# Sequence changes in a nanobody against a putative acetyltransferase

The target was a putative acetyltransferase from Bacillota.

Target sequence: MINLKEGNNKFYLGDNENDIKAEVTYINSSNNTLILNHTFVSKELRGQKIGAQLVKRVVDYARENNKKIIPQCWFADDEFKAHKEYEDVLAK

Starting nanobody (VHH), numbered sequentially along the chain: QLQLVESGGGLVQAGGSMRLSCAASRNIDDYDVGWHRQAPGKQRELVAKIWDDDTYYADSVKGRFTISRDNTKNTVYLQMNSLKVEDTAVYYCAAAEWSAKKGYWGQGTQVTVSS

Here is the predicted structure of the unmutated complex.
């Protein structure tokens, strides 16, 4: 697993939040719901399953903190469709 | 802004093969691209998707269908082998940027599998 840094409502790869190479972001929607609204992987990092690992990191975060996820962006929605094991944190 | 045009559909006998193409009006390297189908009286279902270097297949088509892309031609393909009558449907191409809330859809191409 890649070593993702934690930022403000995000997990990322990069030197700091001003030099992001890959990221996933969320919005706190309610007391226990996260809207996963953005994923980005720079072209130099494509083909390394980094996007999938970013989504998994948000899933792990939600599990650790008793949160549910609305996968609002297309990439995240596709990941939730492809991973039935994520249903425990899928919001309705 | 992004236009998708499906082609390659038609009539095929059960057990046959067919390749669908989804041609995009511009570069789609950064898009999730998928094939959906809708049989008469049924809900539209996701058949296959390709995003980054990853793919997804519905259980009903796994091992028979292969999705691929050629980014030099802005085209995504669905190779359909060992076709069954149950595969009869209108097949739609859909694509979206990774962070988009909405995608773009083609007009569909009819696939009819006869016994």
């Amino acid at each position: 697993m890649i070593n993702l840094k934690e930022g403000n409502n995000k997990f990322y790869l990069g030197d700091n939040e001003n030099d992001i190479k890959a990221e996933v972001t969320y919005i706190n929607s309610s007391n226990n719901t996260l809207i996963l609204n953005h994923t980005f992987v720079s072209k130099e990092l494509r083909g390394q399953k980094i996007g999938a690992q970013l989504v998994k990191r948000v899933v792990d975060y939600a599990r650790e903190n008793n949160k549910k996820i609305i996968p609002q962006c297309w990439f995240a929605d596709d990941e939730f469709k492809a991973h039935k094991e994520y249903e425990d944190v899928l919001a309705k | 802004q992004l236009q998708l045009v499906e082609s390659g559909g038609g009539l095929v006998q059960a057990g046959g093969s067919m390749r669908l193409s989804c041609a995009a009006s511009r570069n789609i390297d950064d898009y999730d691209v998928g094939w959906h189908r809708q049989a008469p009286g049924k809900q539209r279902e996701l058949v296959a998707k390709i995003w980054d270097d990853d793919t997804y297949y519905a259980d009903s088509v796994k091992g028979r269908f292969t999705i691929s892309r050629d980014n030099t031609k802005n085209t995504v393909y669905l190779q359909m082998n060992s076709l069954k009558v149950e595969d009869t449907a209108v097949y739609y191409c859909a694509a979206a940027e990774w962070s988009a809330k909405k995608g773009y859809w083609g007009q569909g191409t009819q696939v009819t599998v006869s016994s």

None of these binders was made or assayed, and all structures and outcomes are computed predictions.

## W98M

In our computational screen, W98M was predicted to strengthen binding greatly. In CDR3, W98 had rested against target V41, R46 and F75 and formed main-chain hydrogen bonds with target W74 and F75. Methionine kept those bonds, gave up R46 and reached target strand residues T39 and F40, suggesting that a flexible side chain fitted here better than a rigid ring. Elsewhere, binder W51 met target R46, while salt bridges from binder K49 to target D78 and from binder D54 to target K49 were lost. This variant became the current lead.

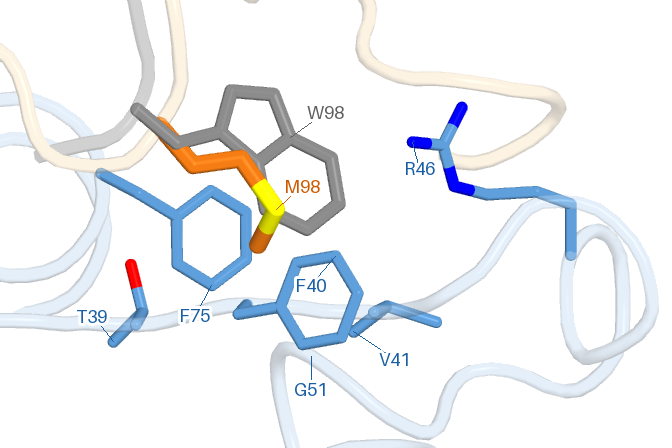
W98M, with the old side chain in gray, the new one in orange and target residues including T39, F40, V41, R46 and F75 in blue. Here and below, any dashes link polar atoms that lie close in one sampled model; a bond that most other predictions lack is treated as absent in the text.

## D53E/A96G

Introduced into the current lead, D53E/A96G improved the predicted affinity. CDR2 residue 53 only grazed target G47 before and after, while removing the methyl group of A96 in CDR3 loosened its contact with target W74. Binder D32 gained a backbone hydrogen bond to target W74 and contact with D78, and binder M98 gained a backbone hydrogen bond to target T39. Glycine may have let the loops settle closer, although neither change was examined alone. Both were carried forward.

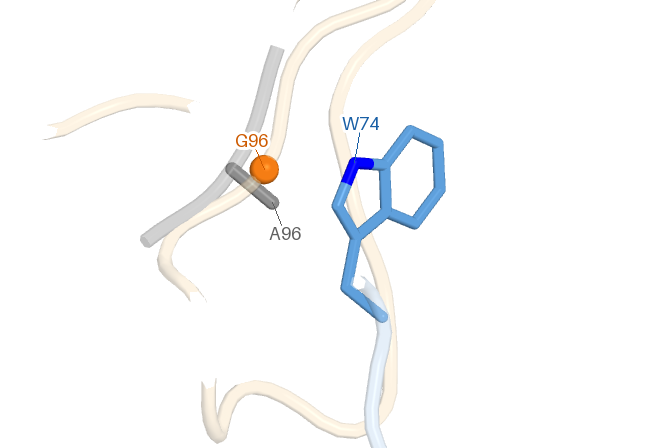
A96G beside target W74.

## D32R/K101Q

When D32R/K101Q was introduced, the modelled complex was much weaker than that of the current lead. D32 in CDR1 had lain against target W74, F75 and D78, and K101 in CDR3 against target Q72. Arginine might have been expected to complement the nearby acidic D78, but the variant could not be placed reliably on the target. Its bulk may have outweighed that benefit, or K101Q may have contributed.

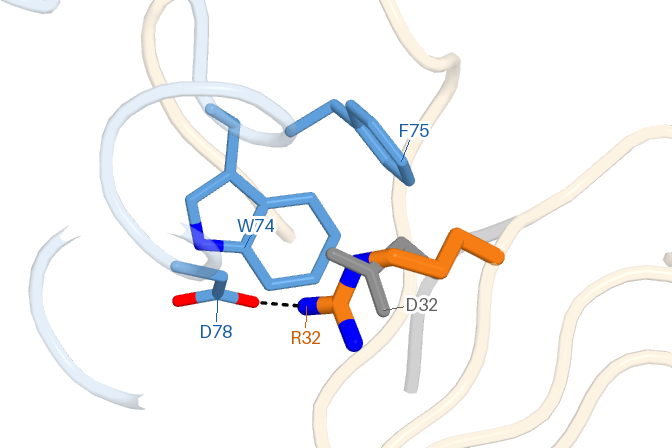
D32R with target W74, F75 and D78.

## D54I/S99R

With D54I/S99R, interaction with the target was predicted to be strongly disfavoured. D54 in CDR2 had hydrogen-bonded to the backbone of target K49, and S99 in CDR3 to target H38 and the backbone of T39. No dependable binding mode emerged. Isoleucine has no side-chain hydrogen-bonding group and arginine is far longer than serine, so either could have disrupted these polar contacts.

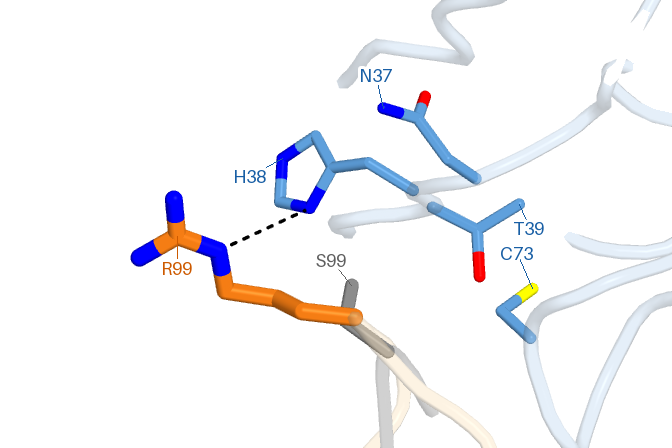
S99R with target N37, H38, T39 and C73.

## D32Y/A94G

D32Y/A94G was predicted to weaken binding sharply. Binder D32 and A94, at the base of CDR3, had both touched target W74. The variant enlarged one neighbour of this ring and shrank the other, but its modelled position was too uncertain to show what replaced the old contacts.

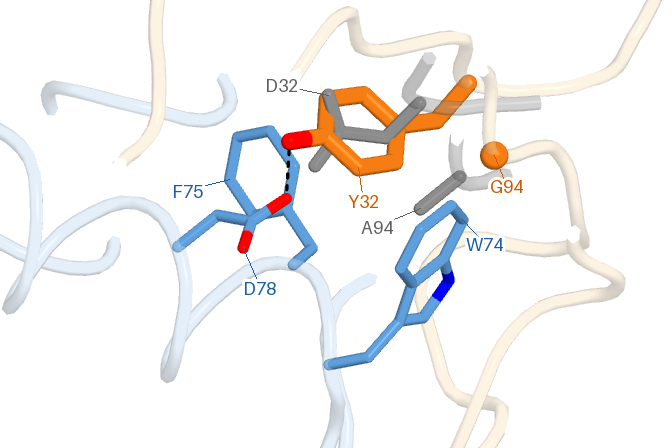
D32Y/A94G near target W74, F75 and D78.

## D32Y/E97S

Placed in the current lead, D32Y/E97S gave a severely compromised computed affinity. E97 in CDR3 had only brushed target W74, and the new contacts could not be established. The tyrosine shared with the preceding variant was a plausible cause, though neither pair isolated it.

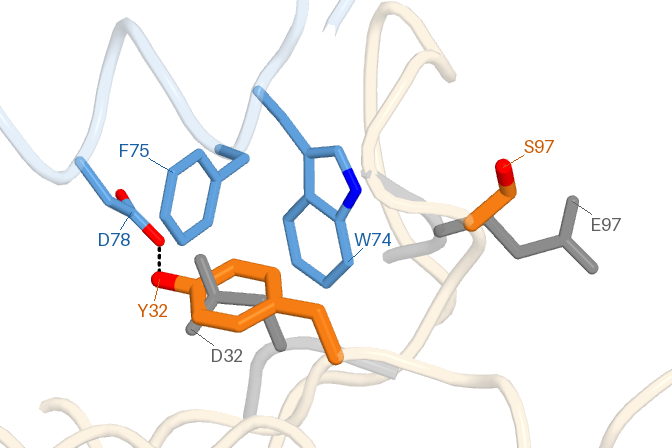
D32Y/E97S near target W74, F75 and D78.

## D32H

When D32H was introduced alone, the predicted complex was far weaker, with no well-defined arrangement. A change at binder position 32 was thus sufficient for a large loss. Although aspartate sat near the like charge of target D78, its compact shape probably suited the space beside target W74 and F75 better than a ring.

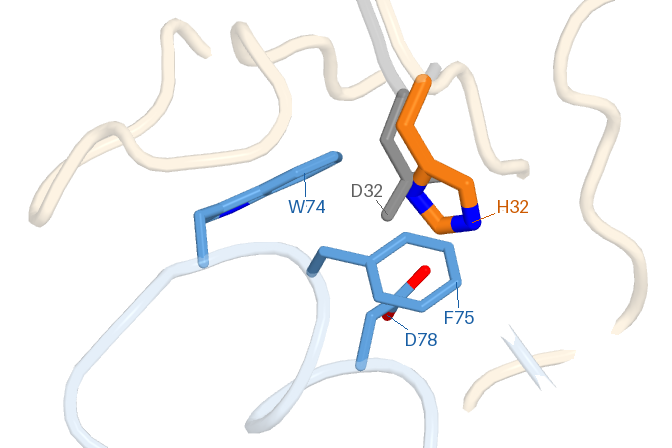
D32H with target W74, F75 and D78.

## D32L/G96E

Under D32L/G96E, the modelled interaction was heavily disfavoured, and no reliable geometry was found. Leucine removed the charge at binder position 32, while glutamate added charge and bulk where G96 had skimmed target W74. Crowding of that tryptophan or altered polarity around it could have been responsible.

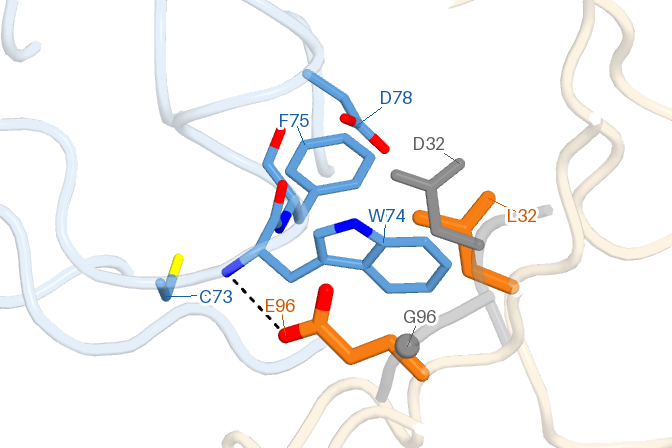
D32L/G96E with target C73, W74, F75 and D78.

## A94V/G96I

In the screen, A94V/G96I was predicted to reduce binding substantially. Binder A94 had contacted target W74, with G96 at its margin. Branched hydrophobic side chains often pack well against tryptophan, but this variant adopted no convincing pose, perhaps because there was too little room for them.

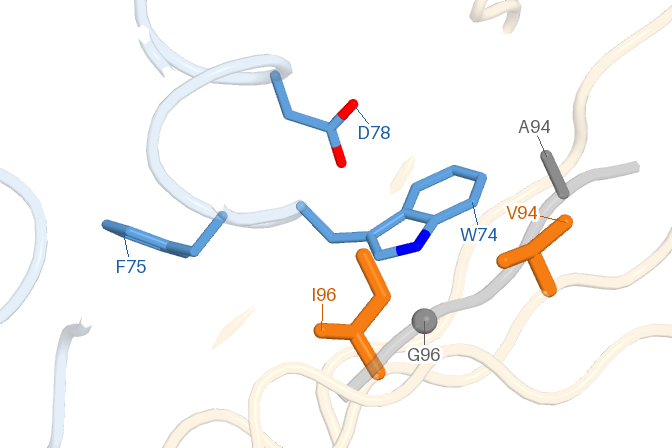
A94V/G96I near target W74, F75 and D78.

## M98N/K101Y

Introducing M98N/K101Y left the predicted affinity far below that of the current lead. Binder M98 had spanned target T39, F40, V41 and F75, and binder K101 had leaned on target Q72. The new interface was unresolved. Short, polar asparagine seemed a poor match for the largely nonpolar patch, but its effect could not be separated from that of the tyrosine.

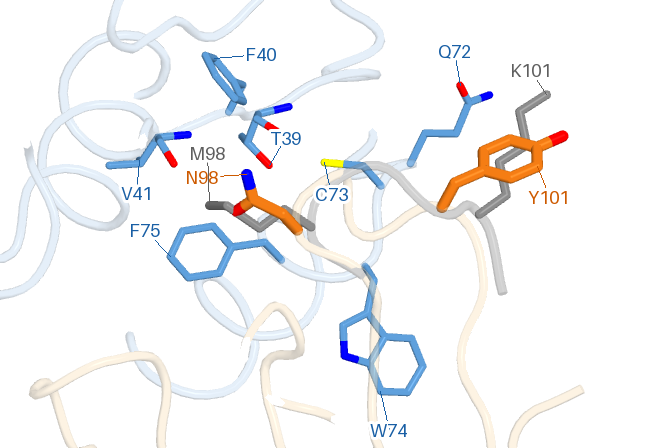
M98N/K101Y laid onto the earlier design's pose, with target residues including T39, F40, V41, Q72 and F75.

## Y56R/M98W

When Y56R/M98W was introduced, the computed complex was much weaker and its orientation uncertain. Y56 in CDR2 had packed against target A82, whose methyl group offers no partner for a charge. Restoring W98 reversed an earlier favourable change and probably accounted for some of the loss, though arginine may have added to it.

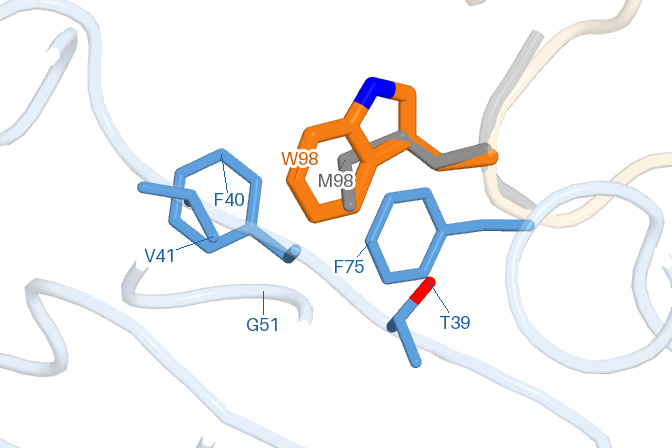
M98W with target T39, F40, V41, G51 and F75.

## W51F/Y56V

With W51F/Y56V, interaction with the target was predicted to be favoured. In the current lead, W51 in CDR2 had touched target V41, R46 and F75, and phenylalanine retained R46 and F75. Valine preserved the contact with target A82, and binder D54 gained contact with target G47. Smaller hydrophobic side chains may have let CDR2 seat more closely, but their separate contributions were unknown. This variant became the current lead.

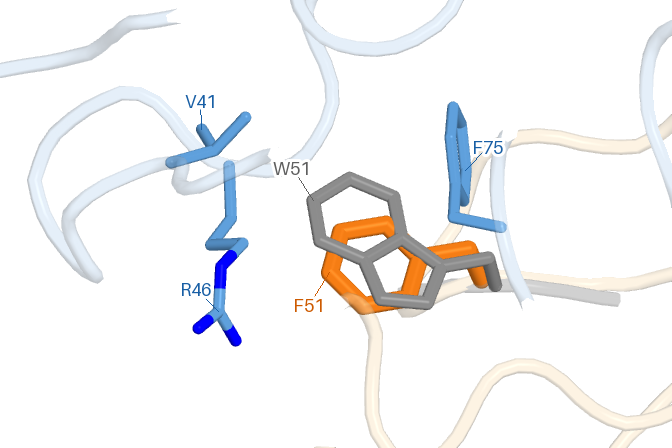
W51F with target V41, R46 and F75.

## D32H in the W51F/Y56V background

Applied to the updated lead, D32H was again predicted to weaken binding greatly. D32 had still held its backbone hydrogen bond to target W74 and its contacts with W74, F75 and D78, whereas the histidine variant could not be positioned with confidence. The smaller CDR2 residues evidently had not relieved the constraint here.

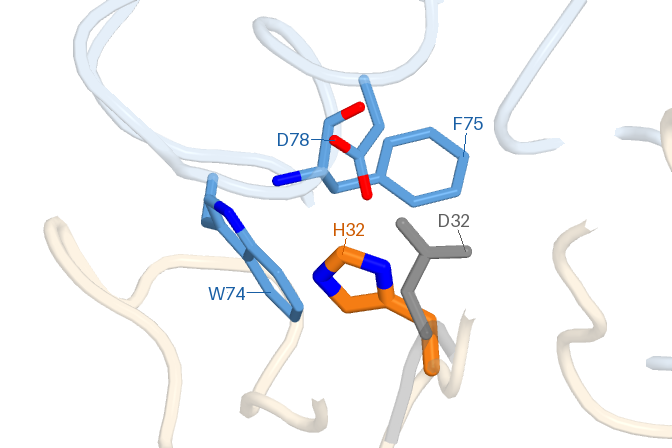
D32H beside target W74, F75 and D78.

## D54Y/G103W

Built into the current lead, D54Y/G103W gave a much lower predicted affinity. Binder D54 had contacted target G47 and K49 and hydrogen-bonded to the latter's backbone, while G103 in CDR3 had lain at the edge of target W74. Either large ring might have obstructed the fit, although no trustworthy structure was available to show this.

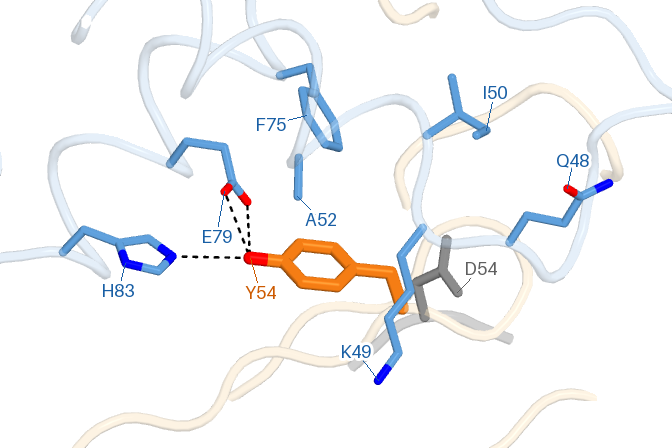
D54Y with target residues including Q48, K49, I50 and E79.

## D32Y/G103A

Once D32Y/G103A was introduced, the modelled complex was far weaker and lacked a settled binding mode. Both changes added volume near target W74. The result matched those of the other position 32 variants, leaving the effect of alanine itself undetermined.

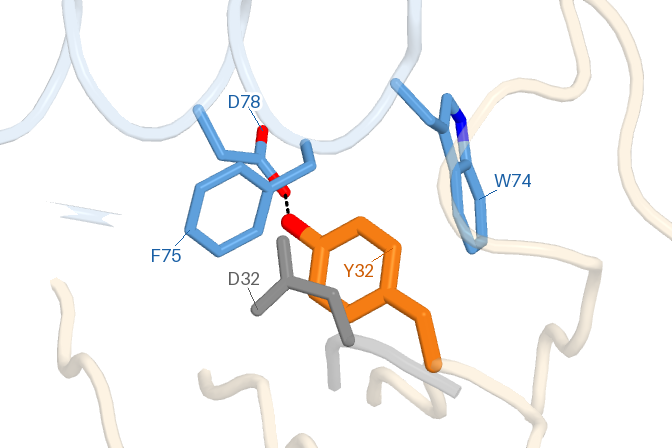
D32Y with target W74, F75 and D78.

## D54G/K101H

Under D54G/K101H, binding was expected to be strongly disfavoured. Glycine removed the side chain that had bonded to the backbone of target K49, and histidine replaced the long, flexible lysine beside target Q72. Either loss could have mattered, and the new contacts could not be assigned.

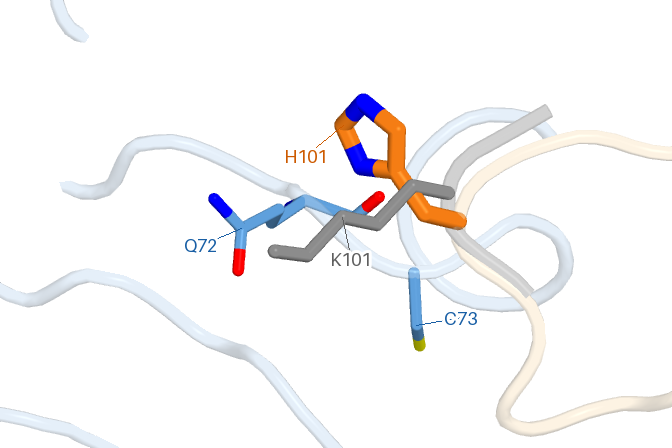
K101H with target Q72 and C73.

## G103N

In our screen, G103N was predicted to weaken binding by a wide margin. Asparagine packed against target W74, which glycine had scarcely reached. However, binder M98 lost its main-chain hydrogen bond with W74, and binder framework residue W105 lost contact with the same residue. The added side chain appeared to displace interactions worth more than the one it made.

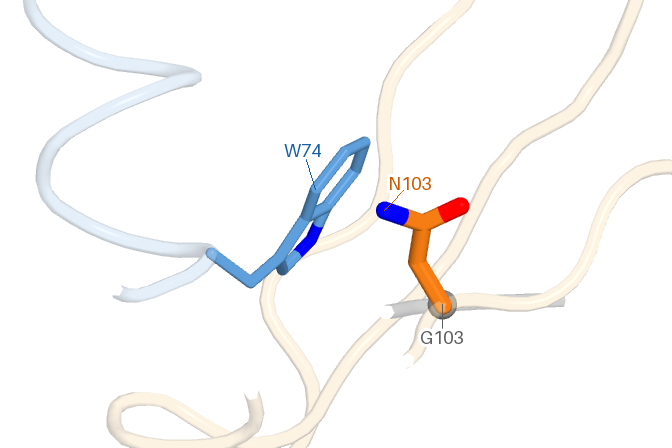
G103N beside target W74.

## The resulting design and the target's preferences

The best design overall carried W51F/D53E/Y56V/A96G/W98M and was predicted to bind far better than the starting nanobody.

Final sequence: QLQLVESGGGLVQAGGSMRLSCAASRNIDDYDVGWHRQAPGKQRELVAKIFDEDTVYADSVKGRFTISRDNTKNTVYLQMNSLKVEDTAVYYCAAGEMSAKKGYWGQGTQVTVSS

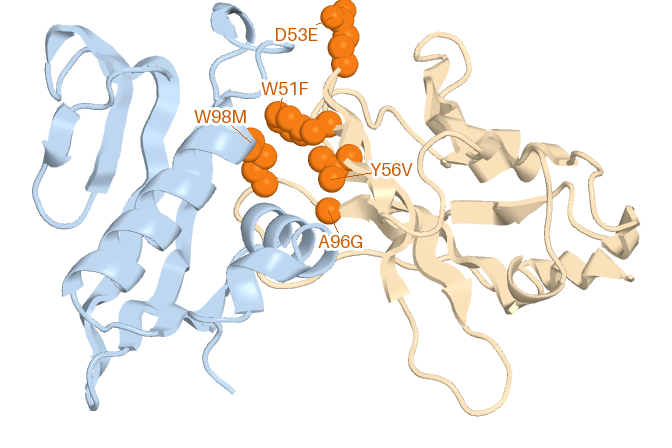
The whole final complex, with the target in pale blue, the binder in pale orange and side chains that differ from the start as orange spheres.

The confidently modelled final interface centred on target helix residues W74 and F75. The predictions favoured flexible, hydrophobic methionine at binder position 98, reaching from F75 to the target's T39–V41 strand, with the main chains of binder M98 and A100 bonded to W74. Around that tryptophan, they favoured compact binder residues: D32, A94, G96 and G103. In CDR2, modest hydrophobic side chains were preferred as a pair, F51 against target R46 and F75, and V56 against target A82.

Short polar side chains supplied hydrogen bonds, from binder S99 to target H38 and T39 and from binder D52 and D54 to the backbone of the target's G47–K49 loop. Binder K101 remained against target Q72. Salt bridges joined binder D30 to target K43 and R46, and binder K49 to target E79, though neither binder position was varied.

The predictions argued most directly against histidine at binder position 32, asparagine at 103 and tryptophan at 98, and more broadly against added bulk around target W74. Replacing binder D54, S99 or K101 was also disfavoured, although that evidence came only from paired changes.